# A nanobody against quinol monooxygenase YgiN

The target, bacterial quinol monooxygenase YgiN: MANRTVSVLARITARPDKIEELKSLLLGLVAETRKENGCINYHLLHNNADPCDFTFVEEWASDSDIDSHFTTVHVQHAFSKAASLLAKEPDIQRFSIIG

The starting nanobody: EVQLVESGGGLVQPGGSLRLSCAASGRTDSINFMAWYRQAPGKGRELVAGIFSNGITLYADSVKGRFTISRDNAKNTLYLQMNSLRPEDTAVYYCVAFILEEDDDDPDDDEVLQYWGQGTLVTVSS

This is the structural model for those sequences.
Amino acid sequence: MANRTVSVLARITARPDKIEELKSLLLGLVAETRKENGCINYHLLHNNADPCDFTFVEEWASDSDIDSHFTTVHVQHAFSKAASLLAKEPDIQRFSIIG
Amino acid sequence: EVQLVESGGGLVQPGGSLRLSCAASGRTDSINFMAWYRQAPGKGRELVAGIFSNGITLYADSVKGRFTISRDNAKNTLYLQMNSLRPEDTAVYYCVAFILEEDDDDPDDDEVLQYWGQGTLVTVSS
């Protein structure tokens, strides 16, 4: 296969008084995202040392699968609700596995 | 219904800059997400940059640091500032608007409607 998978780290930071509401919103993404074509792995991590700090660790078959993911109903819905819950803008970066 | 009119494409040398504009009309208050997609010859369409109505932005890795997406809500206009252009940026660039239609009676019937502009050609060549 000529194409390699693409990894994503999405860092999402809650306002201190919105941690549980954000957690619920982000958990709502997991089941629907795992049904998407091209989604290989999709895990929501919660930082044991910082309760405001969440990370999605993701693996996708292609960049185009990630592009499609952002236009789905579940992602569009999540972003429409997220602004009042976040302490800062999400940090979403794509990676190639090299090791 | 949303109508999108793009402008600002053209021929530019490598290292140059262009600013794309997309004027939106119609149901503009309902737009949840606006984006620029591009399609190079022989390739599929790819997301270049997007901006949610709440201001959150997304960028393809290939354009981070060089391209800036912005939206003027008063003018209902989406912009893409493209700096440090490279030959691989050559493509038809499309403005796209996404409307989230929530069904309060049945949340499983939520849907995203997509509206596409006709595209504007950007050619980066010496």

The site comprises a helical stretch of the target, bearing F70, Q76, F79 and K81, and the loop and strand that follow it through E89 to R94. In the starting complex, the binder's CDR1 meets target Q76, CDR2 reaches from target F70 and F79 to the loop, and CDR3 lies along the helical stretch. Numbering is sequential along each chain and follows no antibody scheme. All structures and binding effects here are computed predictions, not measurements.

## The CDRs along the helical face

The variant F33L, T57K, I99L, Q114E is predicted to be neutral for binding, so the starting nanobody remains the best design so far. Binder L33 rests against target Q76 as phenylalanine did, suggesting that this contact needs no aromatic ring. Binder K57 gives up threonine's hydrogen bond to target E89, while positions 99 and 114 make no lasting contact before or after.

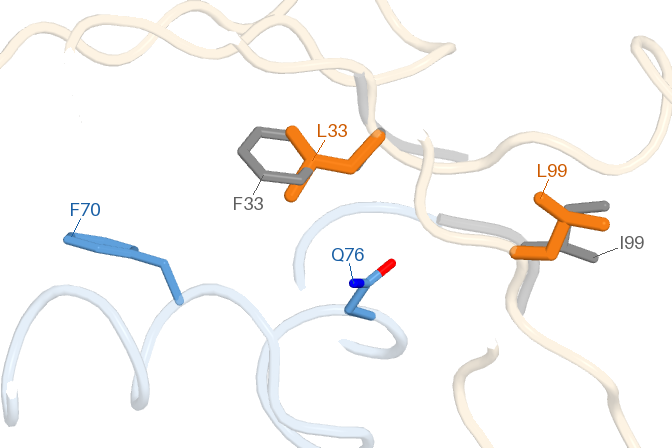
F33L and I99L are shown with target F70 and Q76, with old side chains gray, new ones orange and target residues blue. Here and below, any dashes link polar atoms that lie close in one sampled model; the text follows the consensus of the predictions, so the two can differ.

The L58F, F98Y, E102S, E111S variant looks like a step backward in the model. It alters binder L58 against target F70, binder F98 against target T71 and binder E111 near target V73, and removes the charge that pairs binder E102 with target K81. No reliable pose emerges, so crowding and the missing salt bridge are only possible causes.

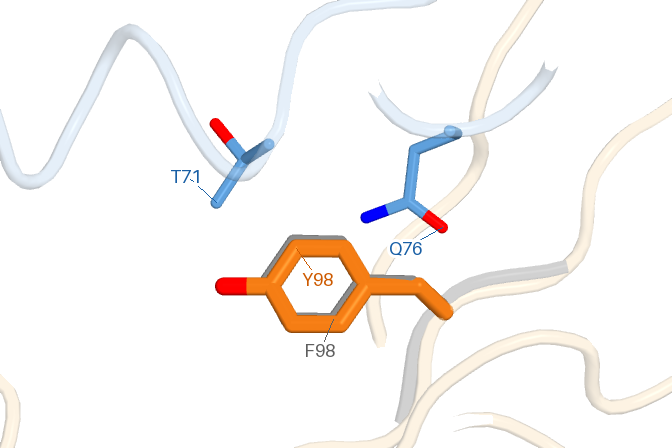
F98Y is shown with target T71 and Q76.

Should N32E, I56L, L58E and V112I be made, predicted recognition deteriorates sharply. Originally, binder N32 hydrogen bonds to target Q76, binder I56 covers target F79 and P90, and binder V112 meets target V73 and Q76. The variant cannot be placed with confidence, but putting a carboxylate where binder L58 touches target F70 is plausibly costly.

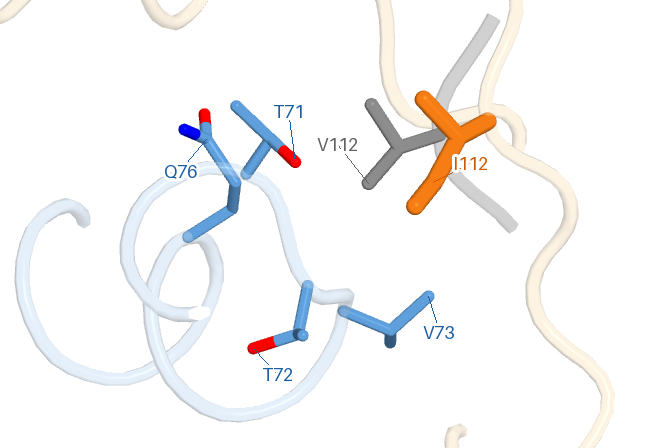
V112I, laid onto the earlier design's pose, is shown with target T71, T72, V73 and Q76.

With N54Y and V112W, modelled binding falls far below that of the best design so far. Binder N54 had hydrogen bonded to the backbone of target F79, and binder V112 had fitted against target V73 and Q76. The large rings may not fit these places, though the new pose is too uncertain to tell.

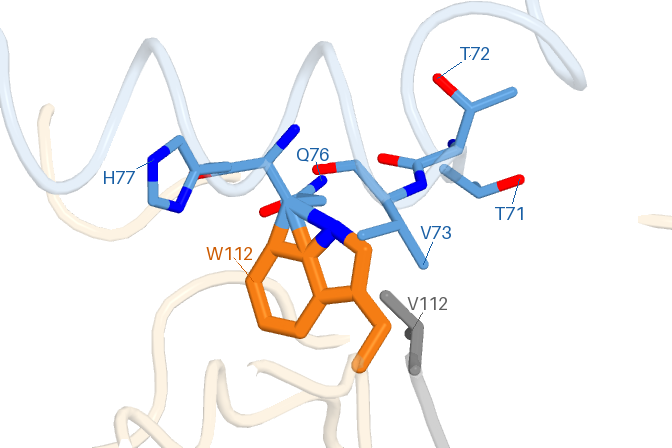
V112W is shown with target T71, T72, V73, Q76 and H77.

In the event of F33W and L58T, affinity is expected to decrease. Binder W33 still meets target Q76, binder T58 still meets target F70, and binder F98 gains packing against target Q76. These contacts do not explain the loss, although threonine offers an aromatic partner less nonpolar surface than leucine does.

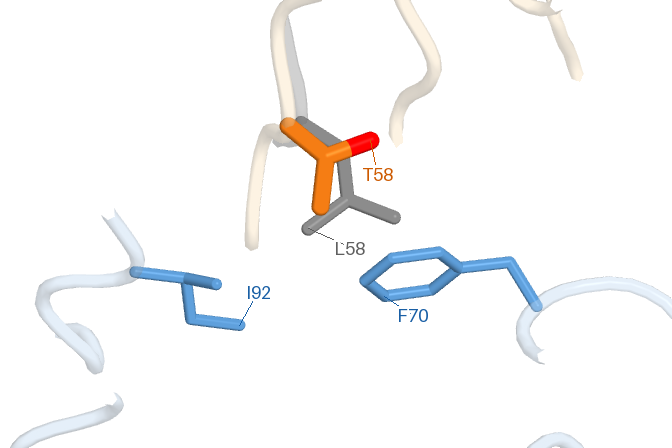
L58T is shown with target F70 and I92.

Variant N32S is predicted to be affinity-lowering. The binder's asparagine hydrogen bonds to both the side chain and the backbone of target Q76, whereas serine keeps only the side-chain bond. The shorter residue probably cannot span both partners.

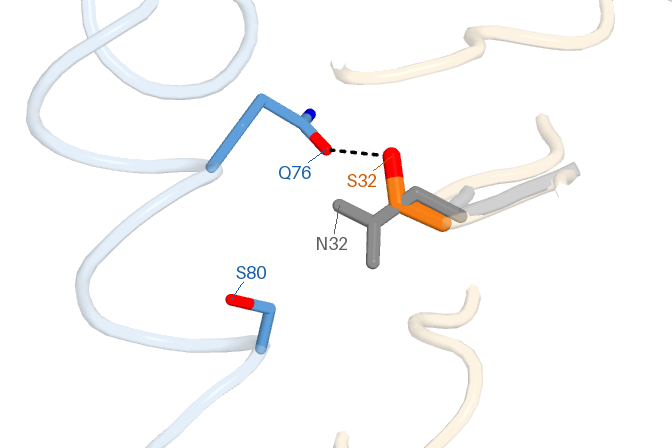
N32S is shown with target Q76 and S80.

For F52Y, the computed verdict is destabilizing for binding. Binder F52 lies against target Q76 and F79, and the tyrosine variant has no dependable pose. Since only a hydroxyl is added, the site may lack either room or a hydrogen-bond partner for it.

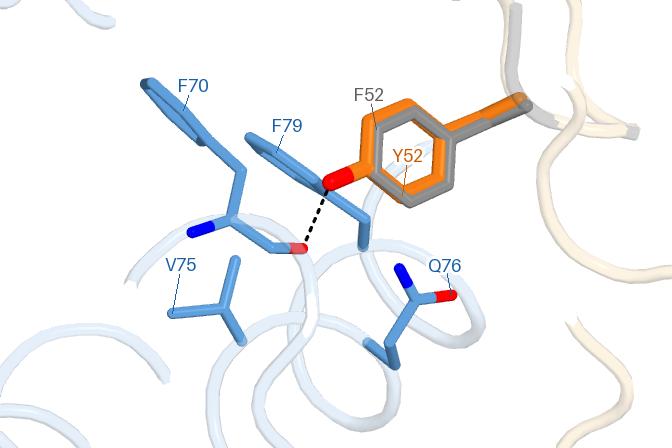
F52Y is shown with target F70, V75, Q76 and F79.

## CDR2, its neighbors and the target loop

As modelled, the G55R, T57V, E102L, E111L variant looks like a setback. Binder V57 loses the hydrogen bond to target E89, and binder L102 trades the salt bridge with target K81 for packing against target H77. Binder positions 55 and 111 still only graze target E89 and V73, respectively. The added packing, including binder L47 on target F70, apparently fails to compensate.

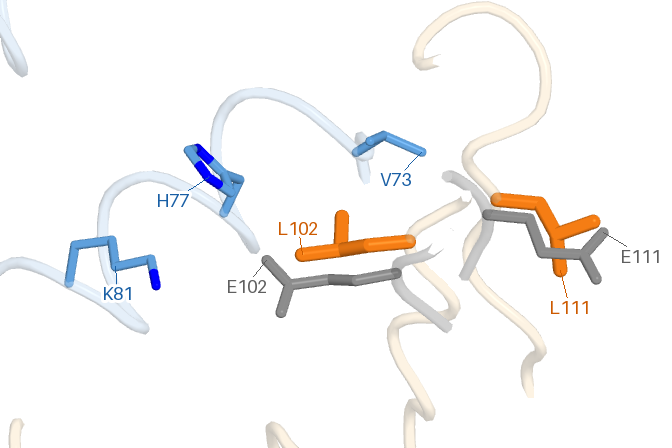
E102L and E111L are shown with target V73, H77 and K81.

Should S53A be made, predicted recognition improves greatly, and this variant becomes the best design so far. Binder S53 had no steady contact and alanine merely brushes target A83, but the pose shifts. Binder N32 and F33 leave target Q76 to lie against target S80 and F79, respectively, and binder framework residue Y37 gains a hydrogen bond to the backbone of target F70. Removing the hydroxyl seems to let the whole binder settle differently, with the benefit arising largely at other residues.

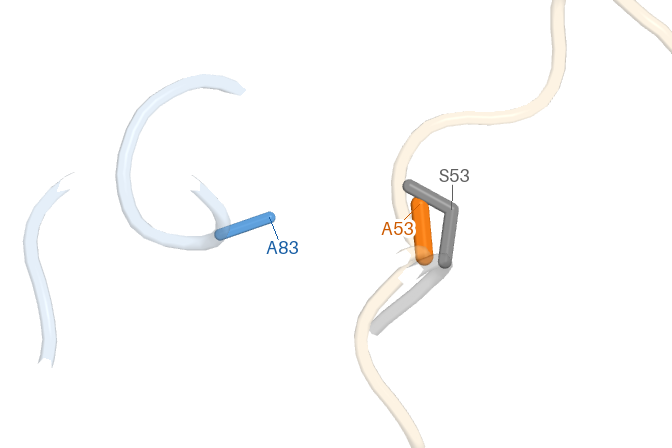
S53A is shown with target A83, the old binder laid onto the new pose.

When F33P and F98L are added to the S53A design, computed binding deteriorates severely. Binder P33 keeps target F79 and also touches target S80, while binder L98 keeps target Q76 but loses target F79. Despite new contacts with target Q76 elsewhere, binder N32 loses target S80 and binder F52 loses target A82. The rings may be needed around target F79, or proline may distort CDR1.

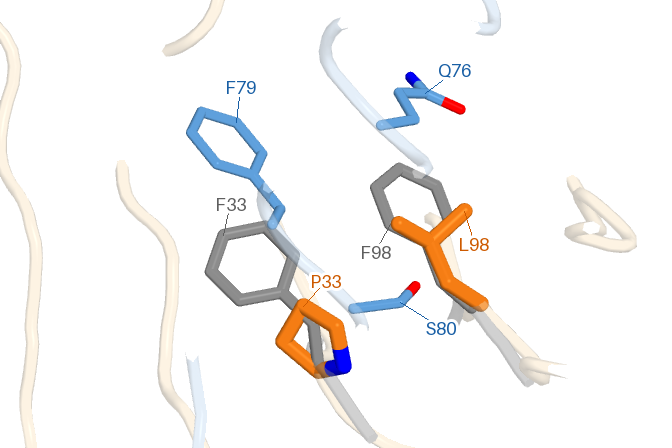
F98L and F33P are shown with target Q76, F79 and S80.

With I56D, affinity is expected to drop steeply. In the S53A design, binder I56 nestles against target L86, K88 and E89. Aspartate retains only target E89, bringing two negative charges together. The pose shifts, binder N32 and F33 return to target Q76, and binder Y37 loses its backbone hydrogen bond. Lost nonpolar packing and repulsion probably both contribute.

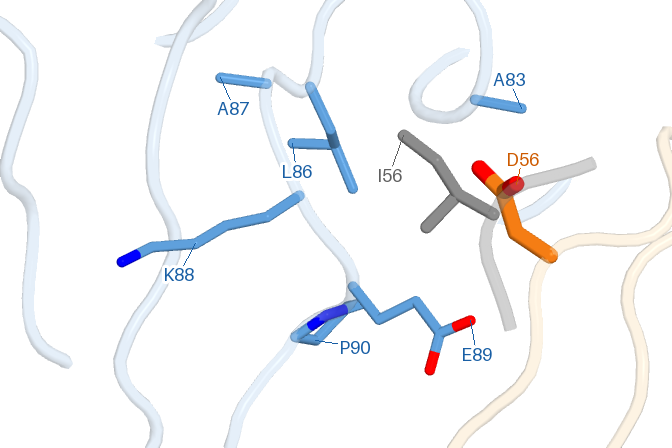
I56D is shown with target A83 and loop residues L86 through P90.

Variant N54Q, I56L, T57K, Q114E is computed to be strongly affinity-lowering. Binder Q54 loses asparagine's hydrogen bond to the backbone of target A83, and binder L56 leaves the loop for target F79. Binder K57 and E114 forfeit hydrogen bonds to target E89 and Q76, respectively. CDR1 again slips back to target Q76, suggesting that the arrangement gained with S53A is easily undone.

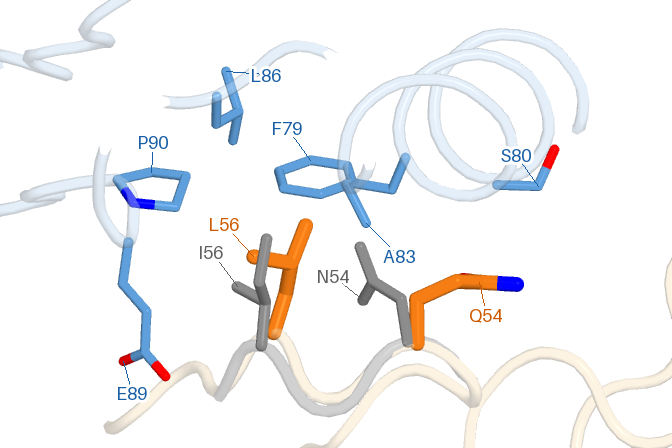
I56L and N54Q are shown with target F79, A83, L86 and E89, the old binder laid onto the new pose.

The prediction for N54V, T57I, D110Q and Q114N is strongly destabilizing for binding. Binder V54 touches target S80 and A83, but its side chain cannot hydrogen bond. Binder I57 holds target E89 through its own backbone, binder Q110 exchanges a salt bridge with target K81 for packing on target V73, and binder N114 loses target Q76. The pose shifts, returning CDR1 to target Q76, and no single change can be blamed.

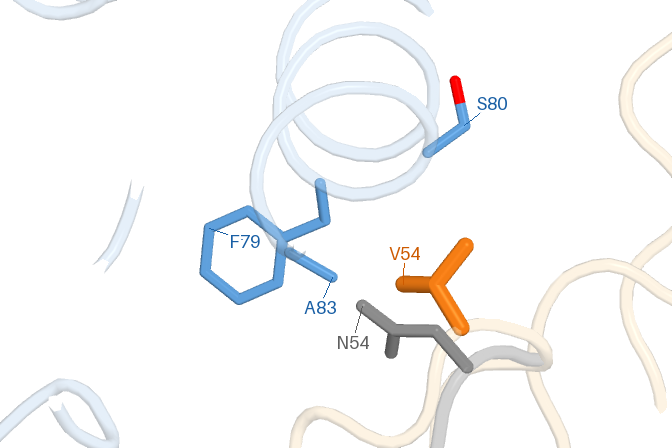
N54V is shown with target F79, S80 and A83, the old binder laid onto the new pose.

## Polar contacts around the site

Taken alone, T57K looks like a wash in the model, and the S53A design stays the best so far. Binder K57 gives up the hydrogen bond to target E89 and only skims target E89 and P90. That bond appears dispensable, and the nearby opposite charges form no salt bridge.

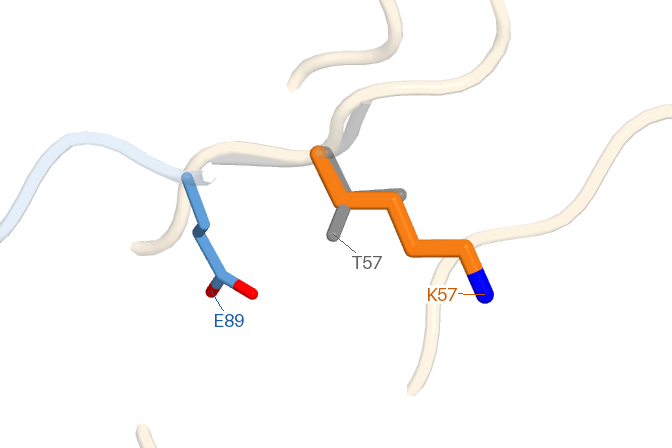
T57K is shown with target E89.

Should T57R and Q114N be made, recognition is predicted to improve, and both changes are carried forward. Binder R57 replaces the hydrogen bond to target E89 with glancing contact, binder N114 preserves the bond to target Q76, and binder Y59 loses its packing on target E89. The contacts do not account for the gain, and neither change can take the credit alone.

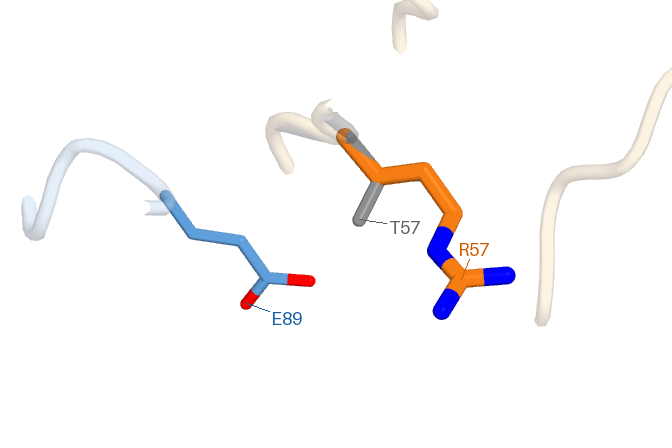
T57R is shown with target E89.

With N32D, N54D, R57T and D110Y, modelled binding improves on the best design so far, and the changes are kept. Binder D32 stays against target S80, while binder D54 still touches target A83 but now hydrogen bonds to the backbone of target S84, a role that suits a carboxylate. Restored binder T57 regains its bond to target E89, and binder Y59 packs there again.

Binder Y110 gives up aspartate's salt bridge with target K81 to lie against target H77. Binder L100 joins it there, binder E102 takes over the salt bridge, and binder F98 loses target F79. The gain may come from fuller coverage of the helix, but the changes are not tested separately.

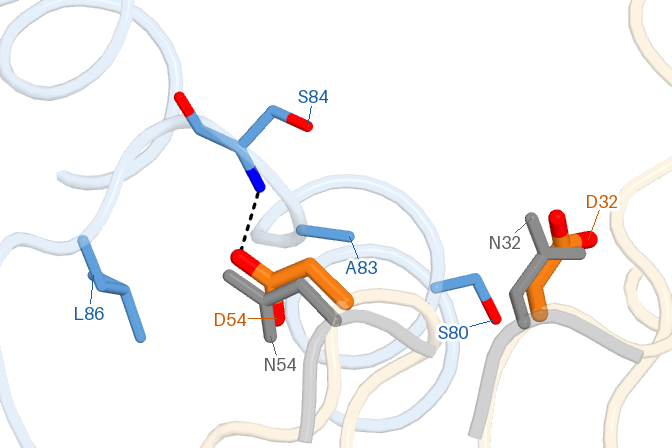
N54D and N32D are shown with target S80, A83, S84 and L86.

## The interface as a whole

The best design overall carries N32D, S53A, N54D, D110Y and Q114N. Its interface is modelled with confidence, and it is predicted to bind far better than the starting nanobody.

Its sequence: EVQLVESGGGLVQPGGSLRLSCAASGRTDSIDFMAWYRQAPGKGRELVAGIFADGITLYADSVKGRFTISRDNAKNTLYLQMNSLRPEDTAVYYCVAFILEEDDDDPDDYEVLNYWGQGTLVTVSS

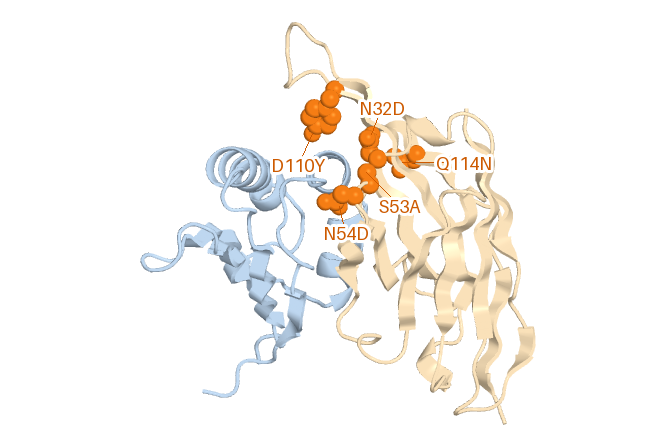
The whole final complex is shown with the target pale blue, the binder pale orange and side chains that differ from the start as orange spheres.

The predictions favor a nonpolar center, with binder F33, L47, F52 and L58 gathered around target F79 and binder I56 against the target loop. Alanine at binder position 53, the clearest single gain, appears to permit this arrangement. Around the center, they favor hydrogen bonds to the target backbone from binder Y37, K64 and a short polar residue at 54. Along the helix, they favor binder L100, Y110 and V112 covering target H77, binder E102 paired with target K81, and an amide at binder 114 facing target Q76. Binder position 57 tolerates threonine, lysine or arginine.

On the binder, the predictions argue against aspartate at 56 and, at least in the starting pose, tyrosine at 52 or serine at 32. Bulky or nonpolar residues at 54, proline at 33, tryptophan at 112 and replacements for L58 or F98 also appear unfavorable, though that evidence comes only from combined changes.